The target was Glutaredoxin-C8 from Trichinella: MSEMARQFILETVQKYPVAVFSKLTCPYCTRVKEMFNFYELPKEKYTIVELDGRPDEELLKEVFQNITGARTVPRIFINGKCIGGCDNMTKLHQSGELGRMLEELGLLTCYFAISFNFTN

The starting minibinder was: MTLEELERRYLRTMDELWEAYLRTMRALKGESEEAKRAARRAYYRRFRRVMRAFKRAAERIRRAQ

Nothing here was measured: the structures were predicted, and the effect of each substitution was inferred from those predictions.

The first step made E19D and R40Y in the binder, and computed binding fell sharply. E19, on the first helix, had formed a salt bridge with target R31. R40, on the second, had paired with target E40 while lying against F38 and F112. Aspartate has a shorter reach than glutamate and tyrosine is uncharged, so both bridges may have suffered, though the variant could not be placed reliably. The starting design remained the current lead.

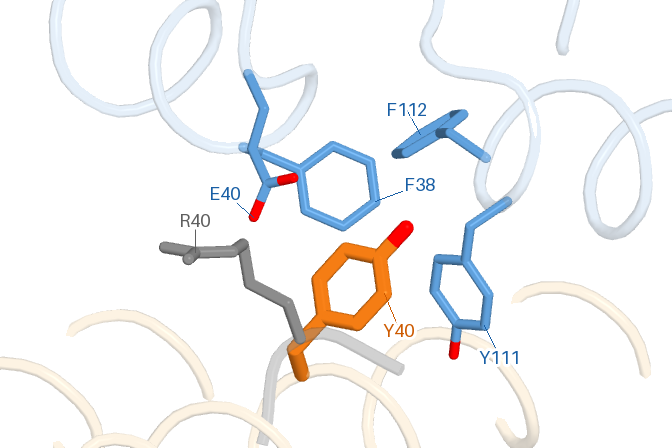
R40Y near target F38, E40, Y111 and F112, with the old side chain gray, the new one orange and target residues blue. Throughout, dashed lines are the polar contacts of just the one model drawn; the text goes by what most predictions agree on, which may be fewer bonds.

E7M with R40I was computed to be strongly unfavorable. Binder E7 had no stable target contact, which made R40I the likelier cause: isoleucine is short and branched, and cannot pair with target E40. No dependable bound structure was available to check this.

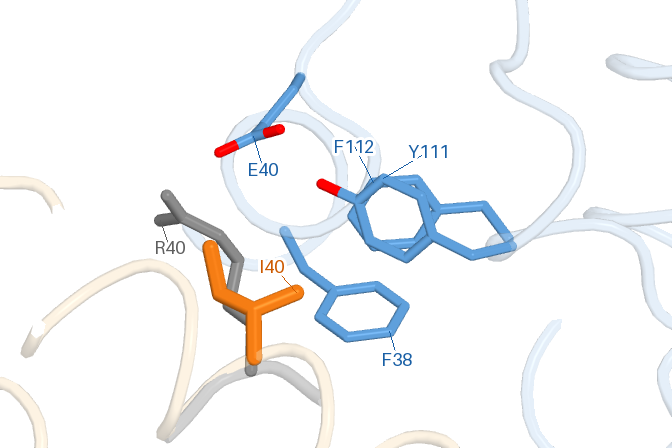
R40I overlaid on the earlier design's pose, with target F38, E40, Y111 and F112.

Next came L11I, Y21L and L22W, and computed binding dropped steeply. Binder L11 had grazed target Q94, while Y21 and L22 had rested on target F38 and E34, respectively. The variant's placement was uncertain, but losing a ring at 21 or adding bulk at 22 could have spoiled the fit.

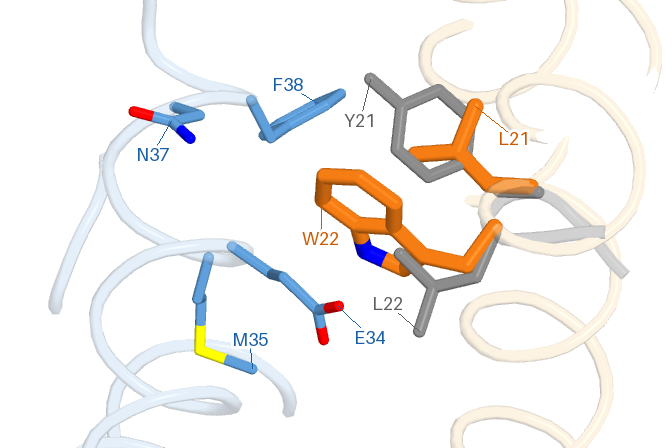
L22W and Y21L overlaid on the earlier design's pose, with target E34, M35, N37 and F38.

Pairing R40Q with F47L sent computed binding far down and left no clear binding mode. Glutamine is polar but offers target E40 no opposite charge. Binder F47 had lain against target H93 and Q94, which a smaller leucine may have covered less well.

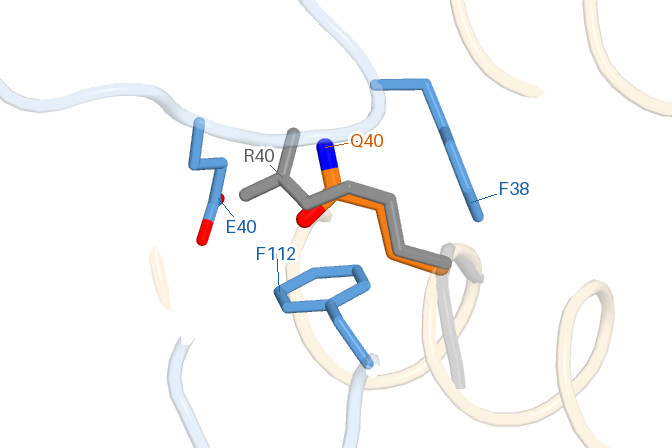
R40Q superimposed on the earlier design's pose, beside target F38, E40 and F112.

The combination of E7R, E19D and K55G was computed to be highly unfavorable. Neither E7 nor K55 of the binder had touched the target consistently. Shortening E19 may have broken its bridge to target R31, and glycine may have loosened the second helix, but the predicted complex was too uncertain to tell.

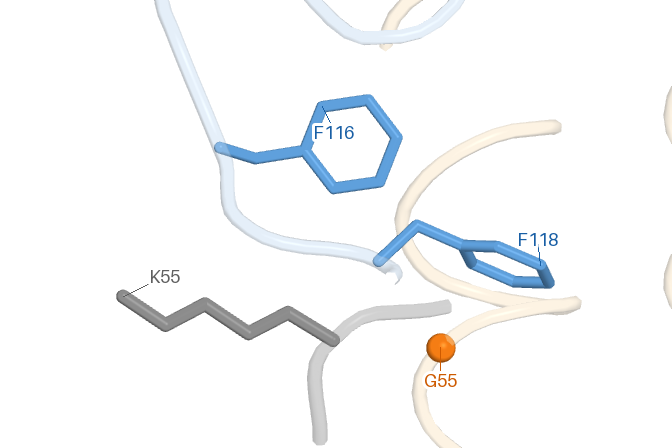
K55G, shown with target F116 and F118.

With R41M and R48M, computed binding went up. Binder M41 lay against target Y111 as the arginine had, and M48 brushed target F118, where R48 had lacked a steady partner. Flexible, nonpolar methionine plausibly suited these aromatic neighbors better than a charged side chain, although neither substitution was tested alone. Both entered the current lead.

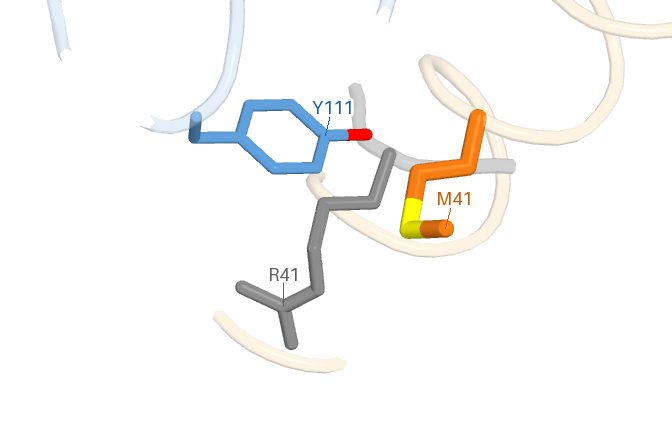
R41M beside target Y111.

On that background, L11R, R40V and Y43K lowered computed binding greatly. Binder L11 had contacted target Q94, R40 had bridged to target E40, and Y43 had both leaned on target F38 and hydrogen-bonded to H93. All of these contacts were put at risk together, and the variant found no convincing position.

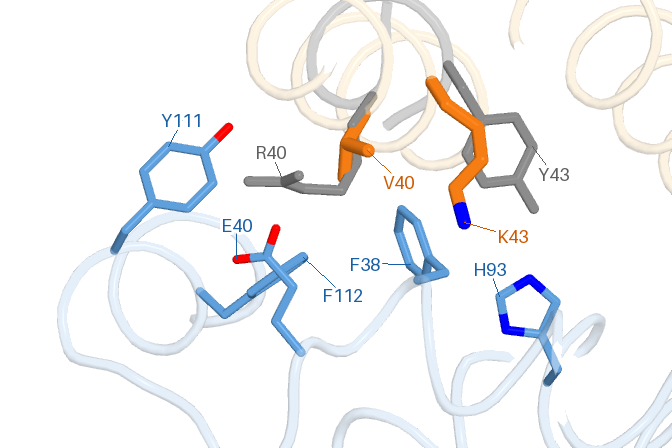
R40V and Y43K overlaid on the earlier design's pose, with target F38, E40, H93, Y111 and F112.

A step combining Y44W, F47Q and V50Y was computed to be unfavorable. In the current lead, Y44 hydrogen-bonded to the backbone of target S115 and F116. Tryptophan stayed against both and reached target F38, but lost those bonds. Binder Q47 hydrogen-bonded to target H93 in place of the phenyl ring's packing across H93, Q94 and G96, while position 50 made no lasting contact either way. The new interactions apparently did not repay the old.

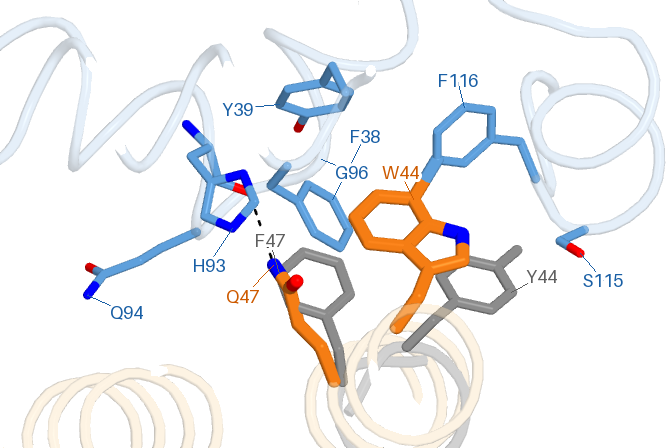
Y44W and F47Q among target F38, H93, Q94, G96, S115 and F116.

Y44N, F47N and M51W together made computed binding plunge. Two binder rings gave way to small polar side chains, probably stripping away packing around target H93 and F116. Tryptophan also added bulk where M51 had only skimmed target S95 and G96. No trustworthy complex emerged to separate these effects.

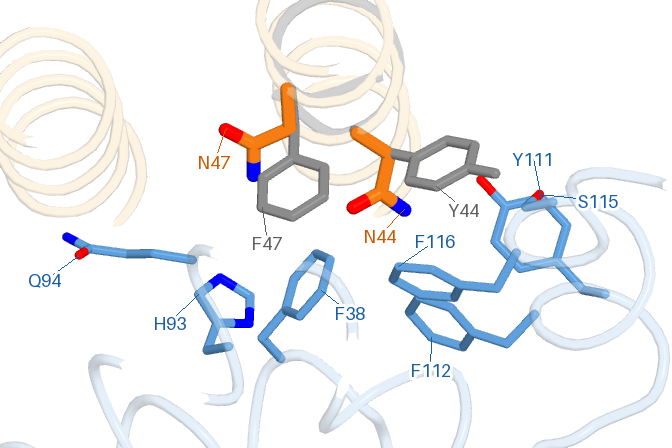
Y44N and F47N superimposed on the earlier design's pose, near target F38, H93, Q94, S115 and F116.

L11N, Y43M and Y44N were computed to be very unfavorable. Binder N11 kept only a faint contact with target Q94, and M43 stayed on target F38 without the hydrogen bond to H93. N44 left the target's S115 and F116 backbone for F38 and F112. The binder shifted, bringing its L6, E7 and Y10 against target F118, which suggested that its original anchoring had weakened.

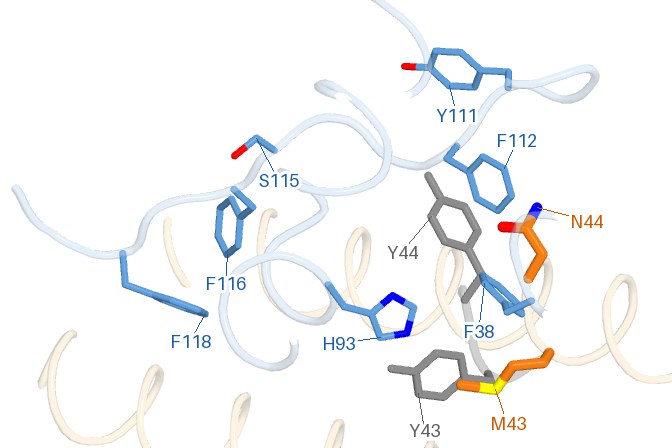
Y44N and Y43M with target F38, H93, F112, S115, F116 and F118.

When the reversion M41R was joined by Y44R, computed binding went down. Position 41 lost its hold on target Y111, and R44 lay against target F112 without tyrosine's backbone hydrogen bonds. The binder again shifted, its first helix meeting target F118. Two added charges may have been a poor match for this aromatic patch.

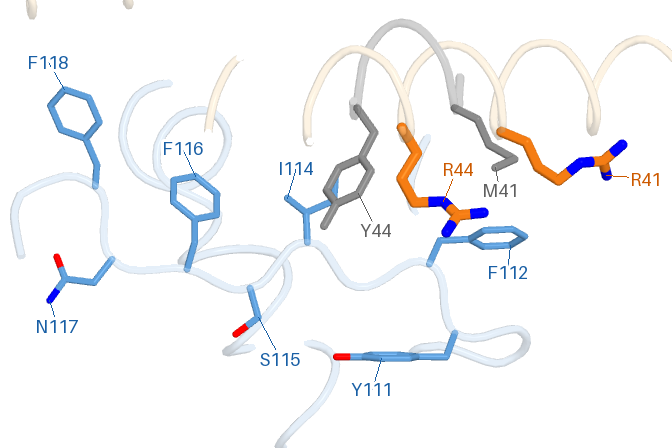
Y44R and M41R near target Y111, F112, S115, F116 and F118.

The single substitution L11Y was computed to be favorable. Leucine had contacted only target Q94, whereas tyrosine spanned Q94 and S95, so the broader ring probably covered this polar helical surface better. Elsewhere, binder Y44 gained target F118 and binder R40 lost target F112. Y11 was carried into the current lead.

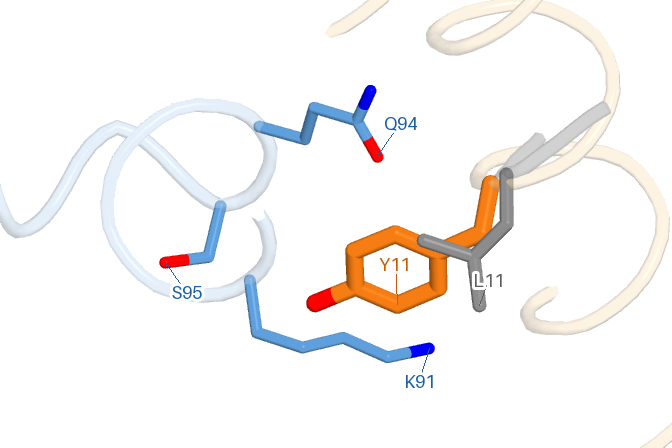
L11Y beside target K91, Q94 and S95.

After Y11L, L22K and Y44F, computed binding declined. Binder K22 gained a salt bridge with target E34, but L11 no longer reached target S95, and D15 lost its hydrogen bond to target Q94. F44 still packed against the target but, lacking a hydroxyl, gave up hydrogen bonds to the backbone of target F116 and N117. These losses seem to have outweighed the new charge pair.

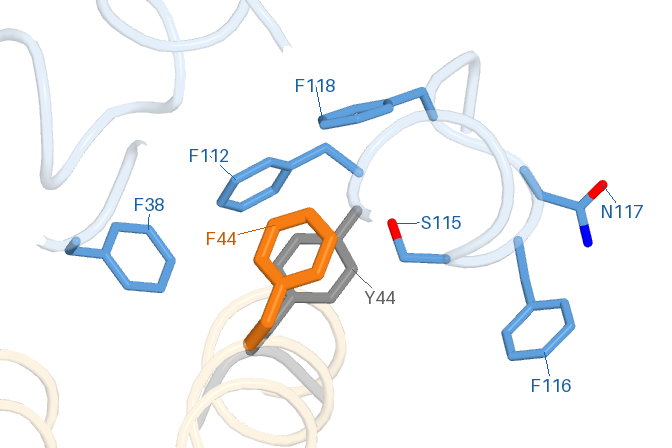
Y44F among target F38, F112, S115, F116, N117 and F118.

The next step introduced W18L, M51L and R52E, and computed binding rose. Binder W18 had touched target E34, M35 and F38, while L18 touched only M35. L51 skimmed target S95 and G96 much as methionine had, and E52 dropped a faint contact with target N117. Those local changes did not explain the gain. Possibly the smaller L18 let the first helix settle differently: the backbone of binder M14 now hydrogen-bonded to target Q94, and binder L22 reached target R31, although binder R26 also came near that like charge. All three substitutions joined the current lead.

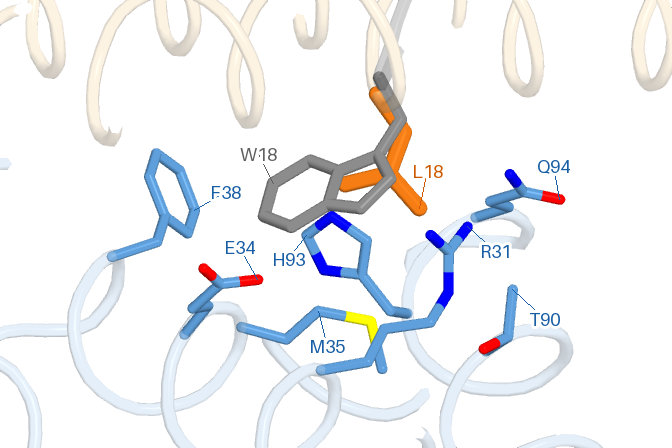
W18L with target R31, E34, M35, F38, H93 and Q94.

Y11L, Y44K and F47M were computed to be severely unfavorable. In the current lead, Y11 covered target K91 and Q94, Y44 lay on target F38 and F112 with a hydrogen bond to the latter's backbone, and F47 covered target H93 and Q94. L11 and M47 made only glancing contacts, while K44 met target F38 and Y111 without that bond. The binder shifted, consistent with the rings having jointly held it in place.

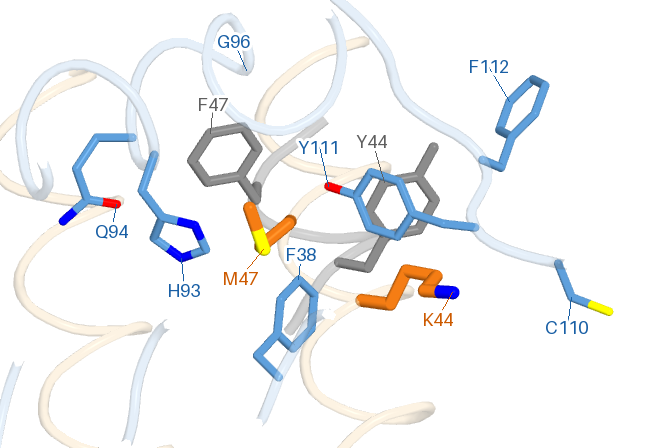
Y44K and F47M near target F38, H93, Q94, Y111 and F112.

L22I with R46K brought computed binding down. Binder I22 kept leucine's contact with target R31 but lost E34. Binder R26 moved away from target R31, yet also lost its salt bridge with E34. Since position 46 had no steady contact before or after, isoleucine's branching close to the backbone was the likelier cause.

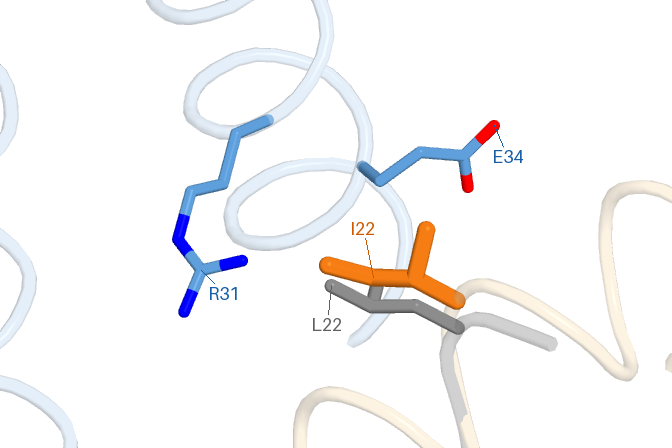
L22I beside target R31 and E34.

Combining Y11L, M41R and Y44W was computed to be unfavorable. Binder L11 lost touch with target K91 and Q94, while R41 still met target Y111. W44 spread across target F38, Y111, F112 and S115, hydrogen-bonding to S115 instead of the F112 backbone. Wider packing there apparently could not offset the other changes.

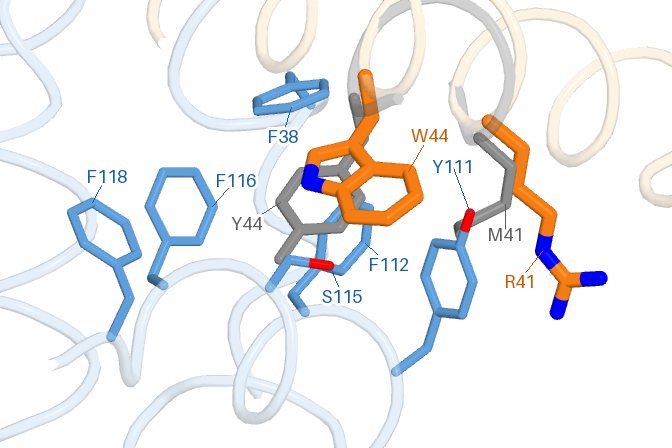
Y44W and M41R among target F38, Y111, F112 and S115.

R26E, Y44R and R45S left computed binding about level. Binder E26 shed both the repulsion from target R31 and the bridge to E34, and position 45 remained without a stable partner. In a shifted pose, R44 formed a salt bridge with target E40 and a hydrogen bond to the F38 backbone, while binder Y21 traded its packing against target F38 for a bond to the E34 backbone. Gains and losses may have canceled, and the current lead was kept.

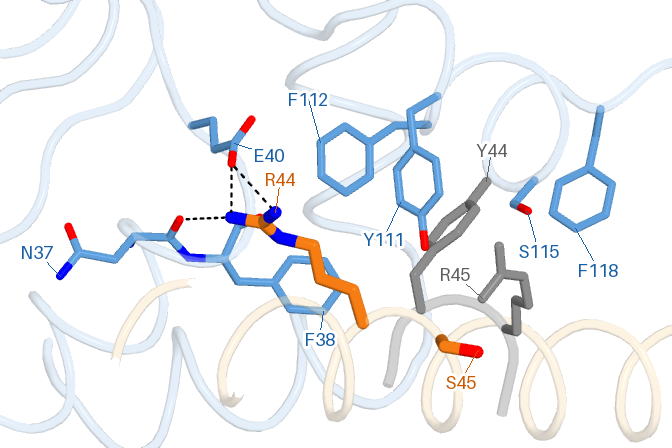
Y44R and R45S with target N37, F38, E40, Y111 and F112.

The best design overall carried L11Y, W18L, R41M, R48M, M51L and R52E, with a confidently predicted interface and computed binding far above that of the start: MTLEELERRYYRTMDELLEAYLRTMRALKGESEEAKRAARMAYYRRFMRVLEAFKRAAERIRRAQ

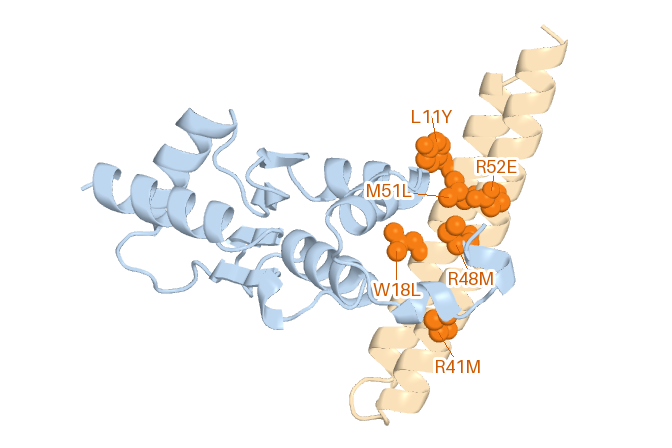
The whole final complex, with the target pale blue, the binder pale orange and side chains that differ from the start as orange spheres.

On the binder's first helix, the predictions favored surrounding target Q94 with packing and hydrogen bonds from Y10, Y11, M14 and D15. Tyrosine at 11 was the only substitution shown to help on its own. Further along, the best design placed L18 on target M35, Y21 on target F38 and L22 across target R31 and E34, with a long acidic side chain at 19 reaching R31.

On the second helix, they favored arginine at 40 opposite target E40, methionines at 41 and 48 against target Y111 and F118, and aromatic rings at 43, 44 and 47 over target F38, H93, Q94 and F112. Tyrosine supplied both packing and hydrogen bonds at 43 and 44, although arginine at 44 was tolerated in one combination.

The predictions disfavored variants that replaced R40, shortened E19, exchanged L22 or removed the rings at 21, 43 or 47. Each of those changes came with others, so their individual costs remained inferences.